# Mutating a minibinder against a DUF596 domain-containing protein

The binder covered a mixed surface on its target, a DUF596 domain-containing protein from Enterobacterales. A loop bearing leucine and tryptophan lay beside a helix bearing phenylalanine and tyrosine, with acidic side chains around this largely aromatic patch. The 69-residue minibinder rested its first and third helices across it.

Target sequence: MEKTLHFDEIIGDAKGLWLSGLFGSIVSWNPNKCFYEHRGIFFSMIKELLEKQIIRFCSPDDPLGKNIPYWNANSQEIVNHLEQYWPENAKAEDDDDLNFYFYEMPAILWMDGSGKYVGS

Starting binder sequence: FDPEKIKRPLQKDVAGAEQAMARRGLTKDPELIAMIGKLKANLARPNPTLDQLNQYYRDLAAIFKKIKA

Predicted structure:
């Protein structure tokens, strides 16, 4: 998979944040790209971050991570789910349906320096 | 982690929730008013812990769920 432009800078801004924060960091570091391109980078980065074990997700059945272990699926299965629910009519970062989406999808968990995943 | 860095995106998303409330005609819903008011007050406090910020995220998720319903 090709390395995303500004990958390290985006991760530096987004670490510890949730999905809306990651998307906002992508937009911030790619101001010359359109919304559709930002969406593509979002999913590409999520897949790479999962493959590198930098992040995990909470389970869709327990999206805030209260009772169920991490989402036990491979990176492609996770990305496919997240893509499936993306609001097709969203055209901008401030879209109401996009904000609903970011807060309905399972929470992202970031690996800390001790090897634990934090964020929810 | 810099807690003020993490707080700022949550404050942006609270503004998004308020916008969605207005567009859906929910600005006088007493439960939503109370939920958002409490969250805004919590986010106005300095130096929140990571555990507090995670709780604020969950509170905001509940707010969005109520607005969408």
């Amino acid at each position: 998979m090709e390395k995303t432009l500004h990958f390290d800078e985006i991760i530096g801004d987004a670490k510890g944040l949730w999905l809306s924060g990651l998307f906002g960091s992508i937009v911030s570091w790619n101001p010359n790209k359109c919304f559709y391109e930002h969406r593509g980078i979002f999913f590409s980065m999520i897949k790479e971050l999962l493959e590198k074990q930098i992040i995990r997700f909470c389970s869709p059945d327990d999206p805030l991570g209260k009772n169920i272990p991490y989402w036990n699926a491979n990176s492609q299965e996770i990305v496919n789910h997240l893509e499936q629910y993306w609001p097709e009519n969203a055209k901008a970062e401030d879209d109401d349906d996009l904000n609903f989406y970011f807060y309905e999808m399972p929470a992202i968990l970031w690996m800390d320096g001790s090897g634990k995943y934090v964020g929810s | 982690f810099d807690p003020e860095k993490i707080k700022r995106p949550l404050q942006k998303d609270v503004a998004g929730a308020e916008q969605a409330m207005a567009r859906r005609g929910l600005t006088k819903d007493p439960e939503l008013i109370a939920m958002i008011g409490k969250l805004k007050a919590n986010l106005a406090r300095p130096n929140p812990t990571l555990d507090q910020l995670n709780q604020y995220y969950r509170d905001l998720a509940a707010i969005f769920k109520k607005i969408k319903a």

All structures and changes in binding described here were predicted by computation, and none was observed in an experiment. Each mutant was made from the running best, initially the starting design, and compared with it. Mutations always refer to the binder.

## D13I and Y57M

In helix 1, binder Asp13 hydrogen-bonded to target Ser20 and Tyr103. In helix 3, binder Tyr57 lay against target Trp18, Leu64 and Tyr103 and bonded to the backbone of Phe102. Following D13I and Y57M, the complex showed greatly impaired predicted binding, and the starting design was kept.

The mutant could not be placed reliably on the target. Both mutations removed hydrogen-bonding groups, a plausible cause, though their effects could not be separated.

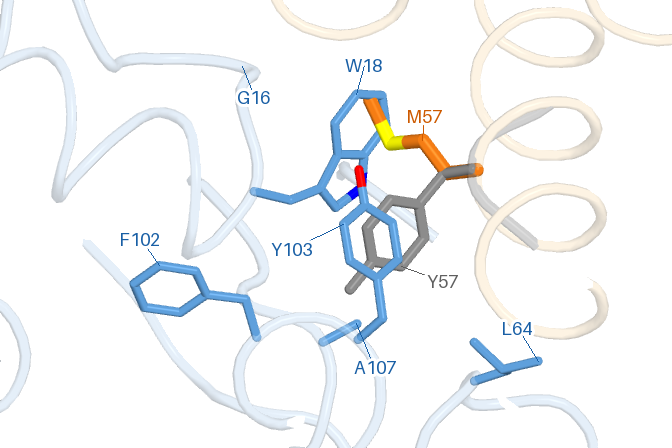
Y57M laid onto the earlier pose near target Trp18, Leu64, Phe102 and Tyr103, with the old side chain gray, the new one orange and target residues blue. Here and below, any dashes link polar atoms that lie close in one sampled model; the discussion ignores those that don't recur across predictions.

## G16K and Y57R

Binder Gly16 only grazed target Asp96 and Asn99, while Tyr57 sat among target Trp18, Leu64 and Tyr103. With G16K and Y57R, modelled target engagement improved, and this mutant became the running best.

Lys16 rested against target Asn99, and Arg57 stayed on target Trp18 while hydrogen-bonding to the backbone of Ser120. Lysine offers more reach and helix propensity than glycine, and arginine can combine aromatic packing with hydrogen bonding, so either mutation might have helped.

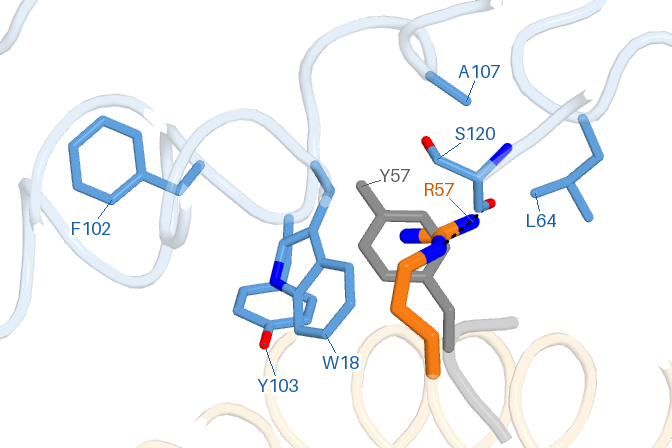
Y57R with target Trp18, Leu64, Tyr103 and Ser120.

## D13P and A20R

Binder Asp13 bonded to target Ser20 and Tyr103, and binder Ala20 touched target Asp96. The computed call on D13P with A20R was far worse, and neither was retained.

No dependable binding arrangement emerged. Proline cannot reproduce aspartate's hydrogen bonds and tends to distort helices, while arginine may have been too large for the space alanine occupied.

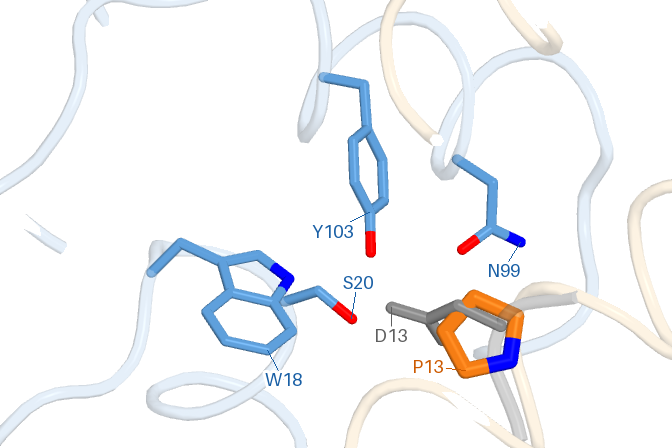
D13P laid onto the earlier pose beside target Trp18, Ser20, Asn99 and Tyr103.

## K5R and D13S

Binder Lys5 hydrogen-bonded to the backbone of target Gly12, Asp13 and Lys15, while the binder's own Asp13 held target Ser20 and Tyr103. Compared with the running best, K5R with D13S was predicted to reduce affinity, and the pair was dropped.

Arg5 preserved the backbone bonds but stopped packing against target Asp13. Ser13 still bonded to target Tyr103 but no longer to Ser20. The shorter, neutral serine was probably an incomplete substitute, although K5R may have contributed.

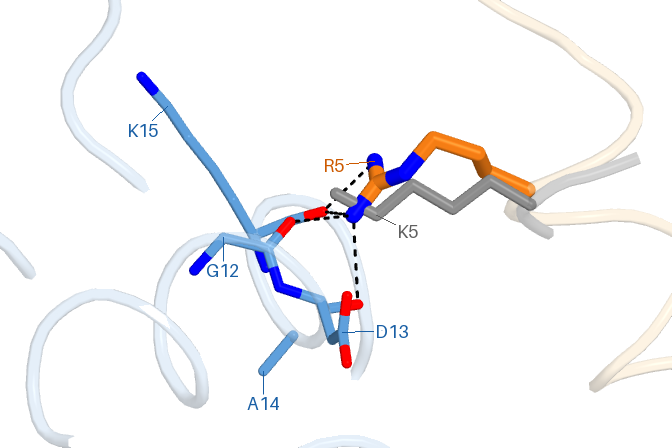
K5R with target Gly12, Asp13, Ala14 and Lys15.

## L60E

Binder Leu60, in helix 3, leaned on target Tyr103. The predicted effect of L60E was unfavorable for binding, so leucine stayed.

Glu60 maintained that contact and added a hydrogen bond to the tyrosine. Elsewhere, binder Asp13 gained a bond to target Trp18, while binder Ile6 lost touch with that ring. Stripping water from a carboxylate beside an aromatic patch probably cost more than the new bonds returned.

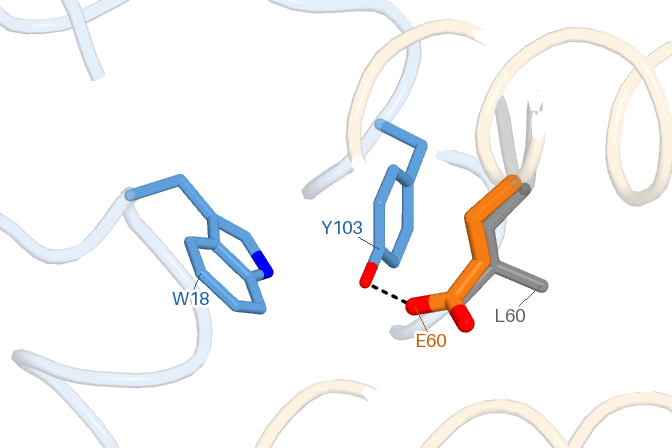
L60E with target Trp18 and Tyr103.

## L10V and D13Y

Binder Leu10 contacted target Trp18, one helical turn from binder Asp13 and its bonds to target Ser20 and Tyr103. Following L10V and D13Y, modelled binding was severely impaired, and the running best stood.

The mutant's position on the target was uncertain. A bulky tyrosine may not have fitted aspartate's polar site, and the shorter valine may also have weakened packing.

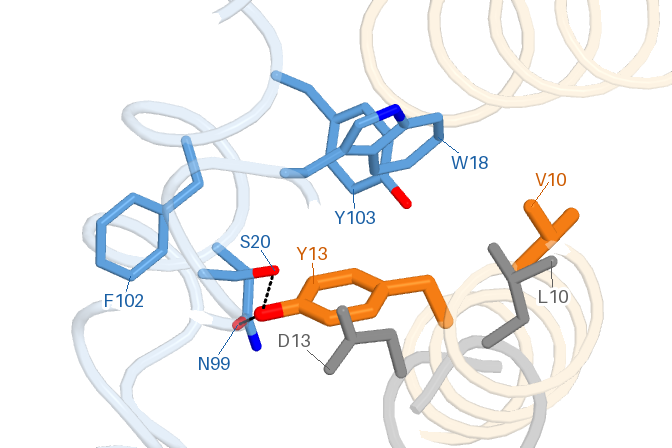
D13Y and L10V with target Trp18, Ser20, Asn99, Phe102 and Tyr103.

## D13N

This mutation alone replaced binder Asp13, the partner of target Ser20 and Tyr103, with a neutral residue of similar shape. Predicted target engagement fell sharply relative to the running best, and aspartate was retained.

Asn13 still touched Tyr103 but made neither hydrogen bond. Binder Ile6 and Lys16 also lost their respective contacts with target Trp18 and Asn99. Because size hardly changed, the likely requirement was a carboxylate that could accept bonds from both partners. That would also fit the milder loss in the serine mutant, which kept the tyrosine bond.

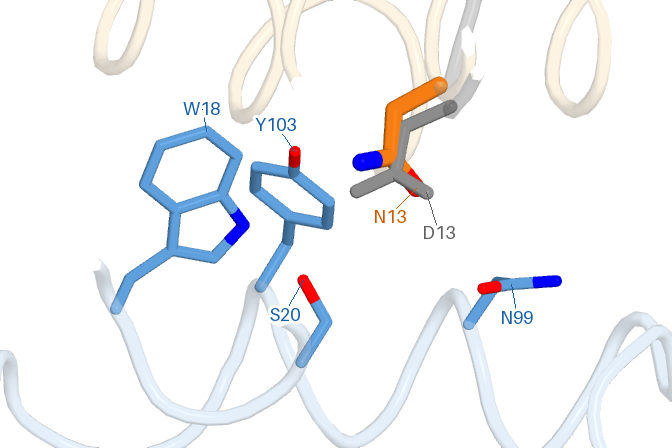
D13N with target Trp18, Ser20, Asn99 and Tyr103.

## F1M and R23H

Binder Phe1, at the N-terminus, had no lasting target contact, while Arg23 in helix 1 formed a salt bridge with target Asp96. The prediction for F1M with R23H came out better, and both were carried forward.

Met1 brushed target Lys15 and Gly16, and His23 hydrogen-bonded to target Asp96. Binder Ala20 gained contact with target Phe100, and binder Asp13 a bond to target Trp18. Helix 1 may have settled more snugly, but neither mutation could be credited alone.

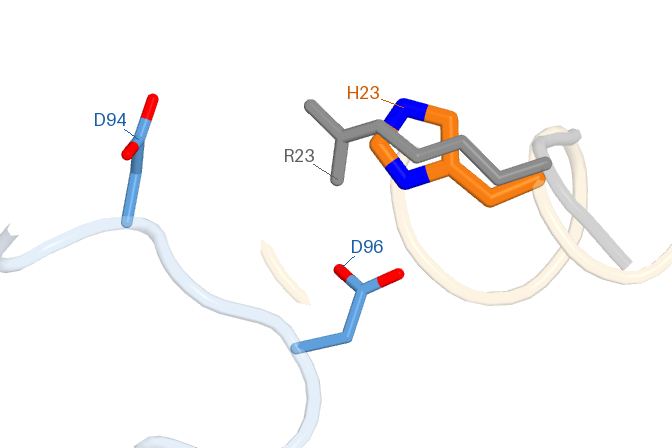
R23H with target Asp94 and Asp96.

## K16R and K68V

Binder Lys16 touched target Asn99. Near the end of helix 3, binder Lys68 lay on target Phe100 and formed a salt bridge with Glu104. K16R with K68V was expected to lower affinity relative to the running best, so both lysines stayed.

Arg16 added contact with target Asp94 and a salt bridge to Glu93, whereas Val68 kept only the Phe100 contact. Losing the charge pair with Glu104 may have outweighed anything arginine added.

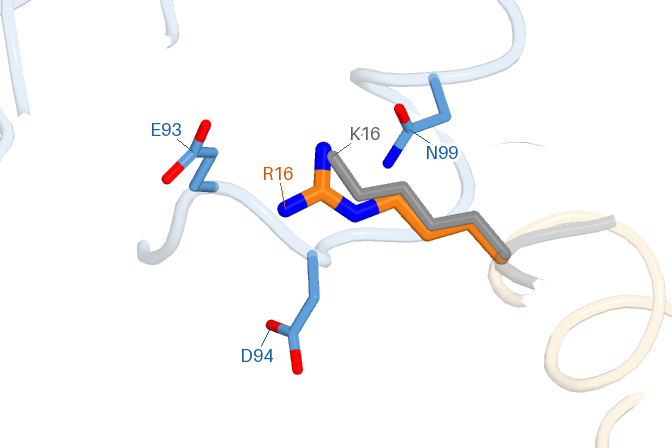
K16R with target Glu93, Asp94 and Asn99.

## P9D

Binder Pro9, within helix 1, sat against target Leu17 and Trp18. The computed effect of P9D was favorable for binding, making this the running best.

Asp9 touched only Leu17, and binder Ile6, Leu10 and Asp13 also lost interactions with target Trp18. However, binder Met1 now nestled against target Lys15, Trp110 and Asp112. The local contacts did not explain the gain; removing proline may have relaxed the helix and repositioned the N-terminus.

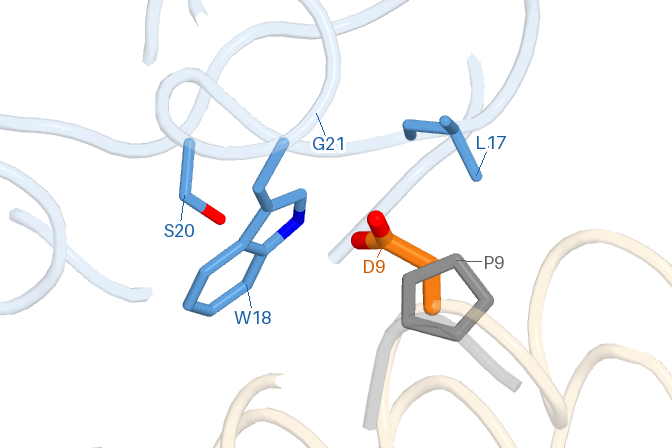
P9D with target Leu17, Trp18, Ser20 and Gly21.

## R58F and F64N

In helix 3, binder Arg58 contacted target Leu64, and binder Phe64 fitted against target Asn99, Phe100 and Tyr103. Following R58F and F64N, the complex showed weaker predicted binding, and the pair was discarded.

Phe58 reached target Lys66 as well as Leu64, but Asn64 retained only Phe100. A salt bridge then present between binder Lys16 and target Glu93 vanished, as did binder Asn54's contacts with target Gly119 and Ser120. Lost aromatic packing was a likely cause, though it was not tested alone.

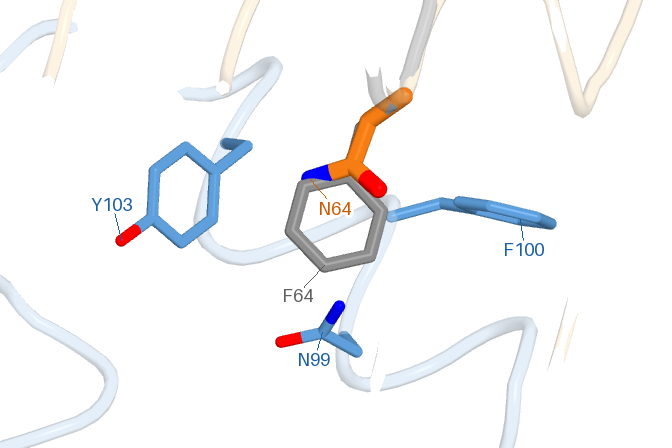
F64N with target Asn99, Phe100 and Tyr103.

## R24K

Binder Arg24, in helix 1, made only glancing contact with target Phe100. With R24K, modelled engagement was comparable to that of the running best, which remained in place.

Lys24 had no persistent target contact. This position seemed peripheral enough for one positive side chain to stand in for another.

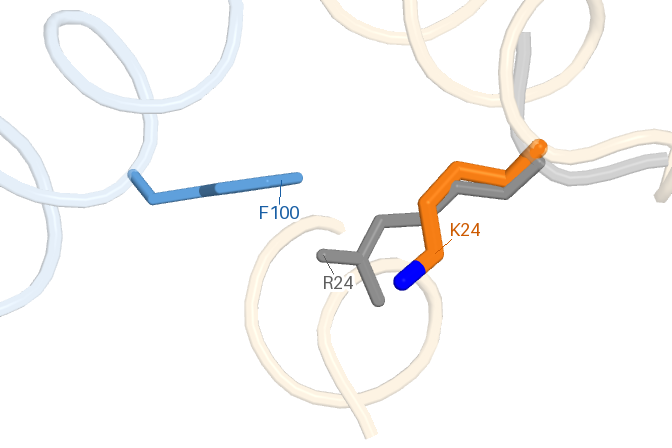
R24K with target Phe100.

## D9Q and K16V

Binder Asp9 touched target Leu17, while binder Lys16 paired with target Glu93 and lay against Asn99. The computed verdict on D9Q with K16V was worse, and neither was adopted.

Gln9 added contacts with target Trp18 and Gly21 and a hydrogen bond to Ser20, and neighboring binder residues regained Trp18. However, Val16 lost the salt bridge, and binder Met1 left target Lys15 and Asp112. These losses may have mattered more than the additions.

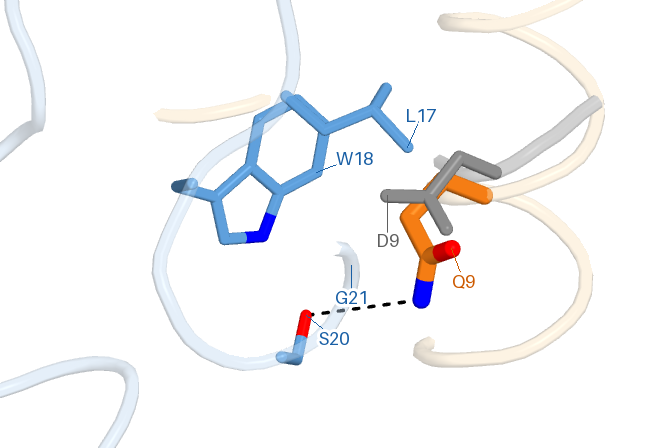
D9Q with target Leu17, Trp18, Ser20 and Gly21.

## R57A and A61W

Binder Arg57 lay on target Trp18 and by now bonded to the backbone of target Gly16, while binder Ala61 touched target Tyr103. Against the running best, R57A with A61W was predicted to reduce affinity, and it was set aside.

Ala57 kept the Trp18 contact without the hydrogen bond. Trp61 spread over target Trp18, Pro63, Leu64, Tyr103, Glu104 and Met105, but binder Met1 and Asn54 lost target Asp112 and Ser120, respectively. The missing bond, or a shift forced by the large ring, could have been responsible.

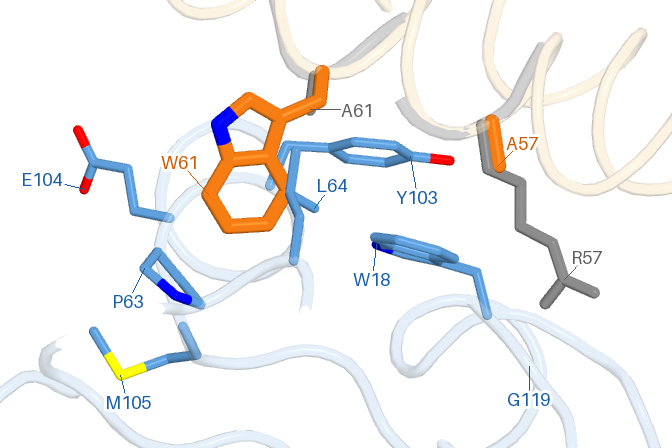
A61W and R57A with target Trp18, Pro63, Leu64, Tyr103, Glu104 and Met105.

## K68Y

Binder Lys68 combined packing against target Phe100 with a salt bridge to Glu104. The modelled effect of K68Y was strongly unfavorable for binding, and lysine remained.

No trustworthy placement was found. Tyrosine, like valine earlier, could not supply the positive charge, and its rigid bulk may explain the larger loss.

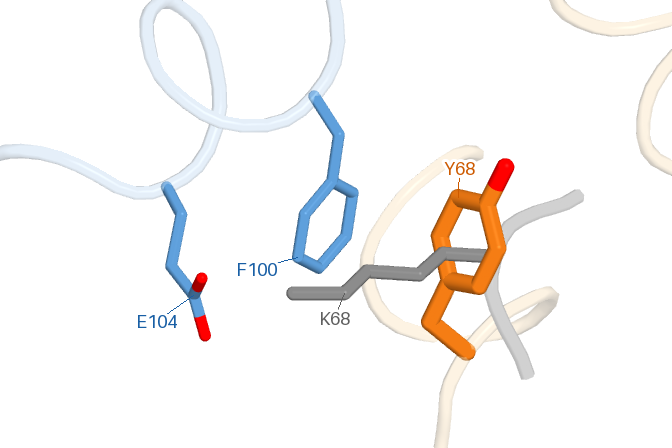
K68Y with target Phe100 and Glu104.

## I6N and F64R

Binder Ile6 rested on target Gly16 and Leu17, and binder Phe64 on target Asn99, Phe100 and Tyr103. Following I6N and F64R, predicted binding was much poorer, leaving the running best unchanged.

The bound arrangement was too uncertain to interpret. Both mutations put polar groups where hydrophobic side chains had packed, which probably weakened the hold of one or both helices.

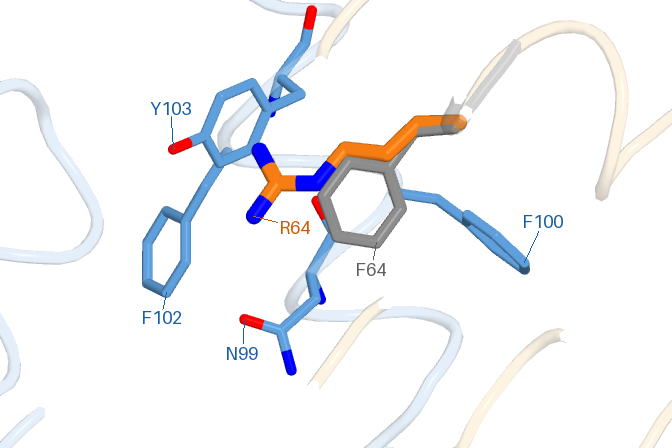
F64R laid onto the earlier pose near target Asn99, Phe100, Phe102 and Tyr103.

## The final design: F1M, P9D, G16K, R23H and Y57R

The best design overall was the P9D mutant, which inherited G16K, Y57R, F1M and R23H. It was predicted to bind far better than the starting design, with a confidently modelled interface.

Final binder sequence: MDPEKIKRDLQKDVAKAEQAMAHRGLTKDPELIAMIGKLKANLARPNPTLDQLNQYRRDLAAIFKKIKA

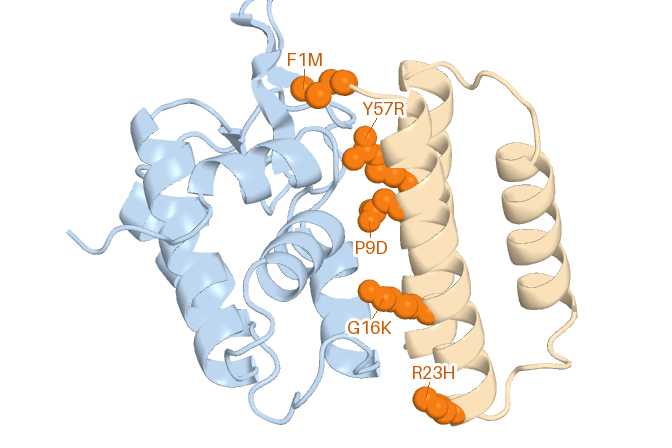
The whole final complex, with the target pale blue, the binder pale orange and side chains that differ from the start as orange spheres.

## What this target wants from a binder

The predictions most clearly favored aspartate at binder position 13, hydrogen-bonded to target Ser20 and Tyr103. Every mutant that replaced it fared worse, even with asparagine alone. Around target Phe100 and Tyr103, they favored a hydrophobic face on helix 3, formed by Leu60, Ala61, Phe64 and the untested Ile67, followed by Lys68 to pair with target Glu104.

Aspartate was preferred to proline at binder position 9. Evidence from paired mutations also supported binder Lys16 near target Glu93, His23 against target Asp96, Arg57 on target Trp18, and Met1 near target Trp110.

The predictions argued against burying a carboxylate at binder position 60 or removing the positive charge at 68 and, less directly, against polar residues at 64. Added contacts alone were a poor guide, since several mutants gained them while losing predicted affinity.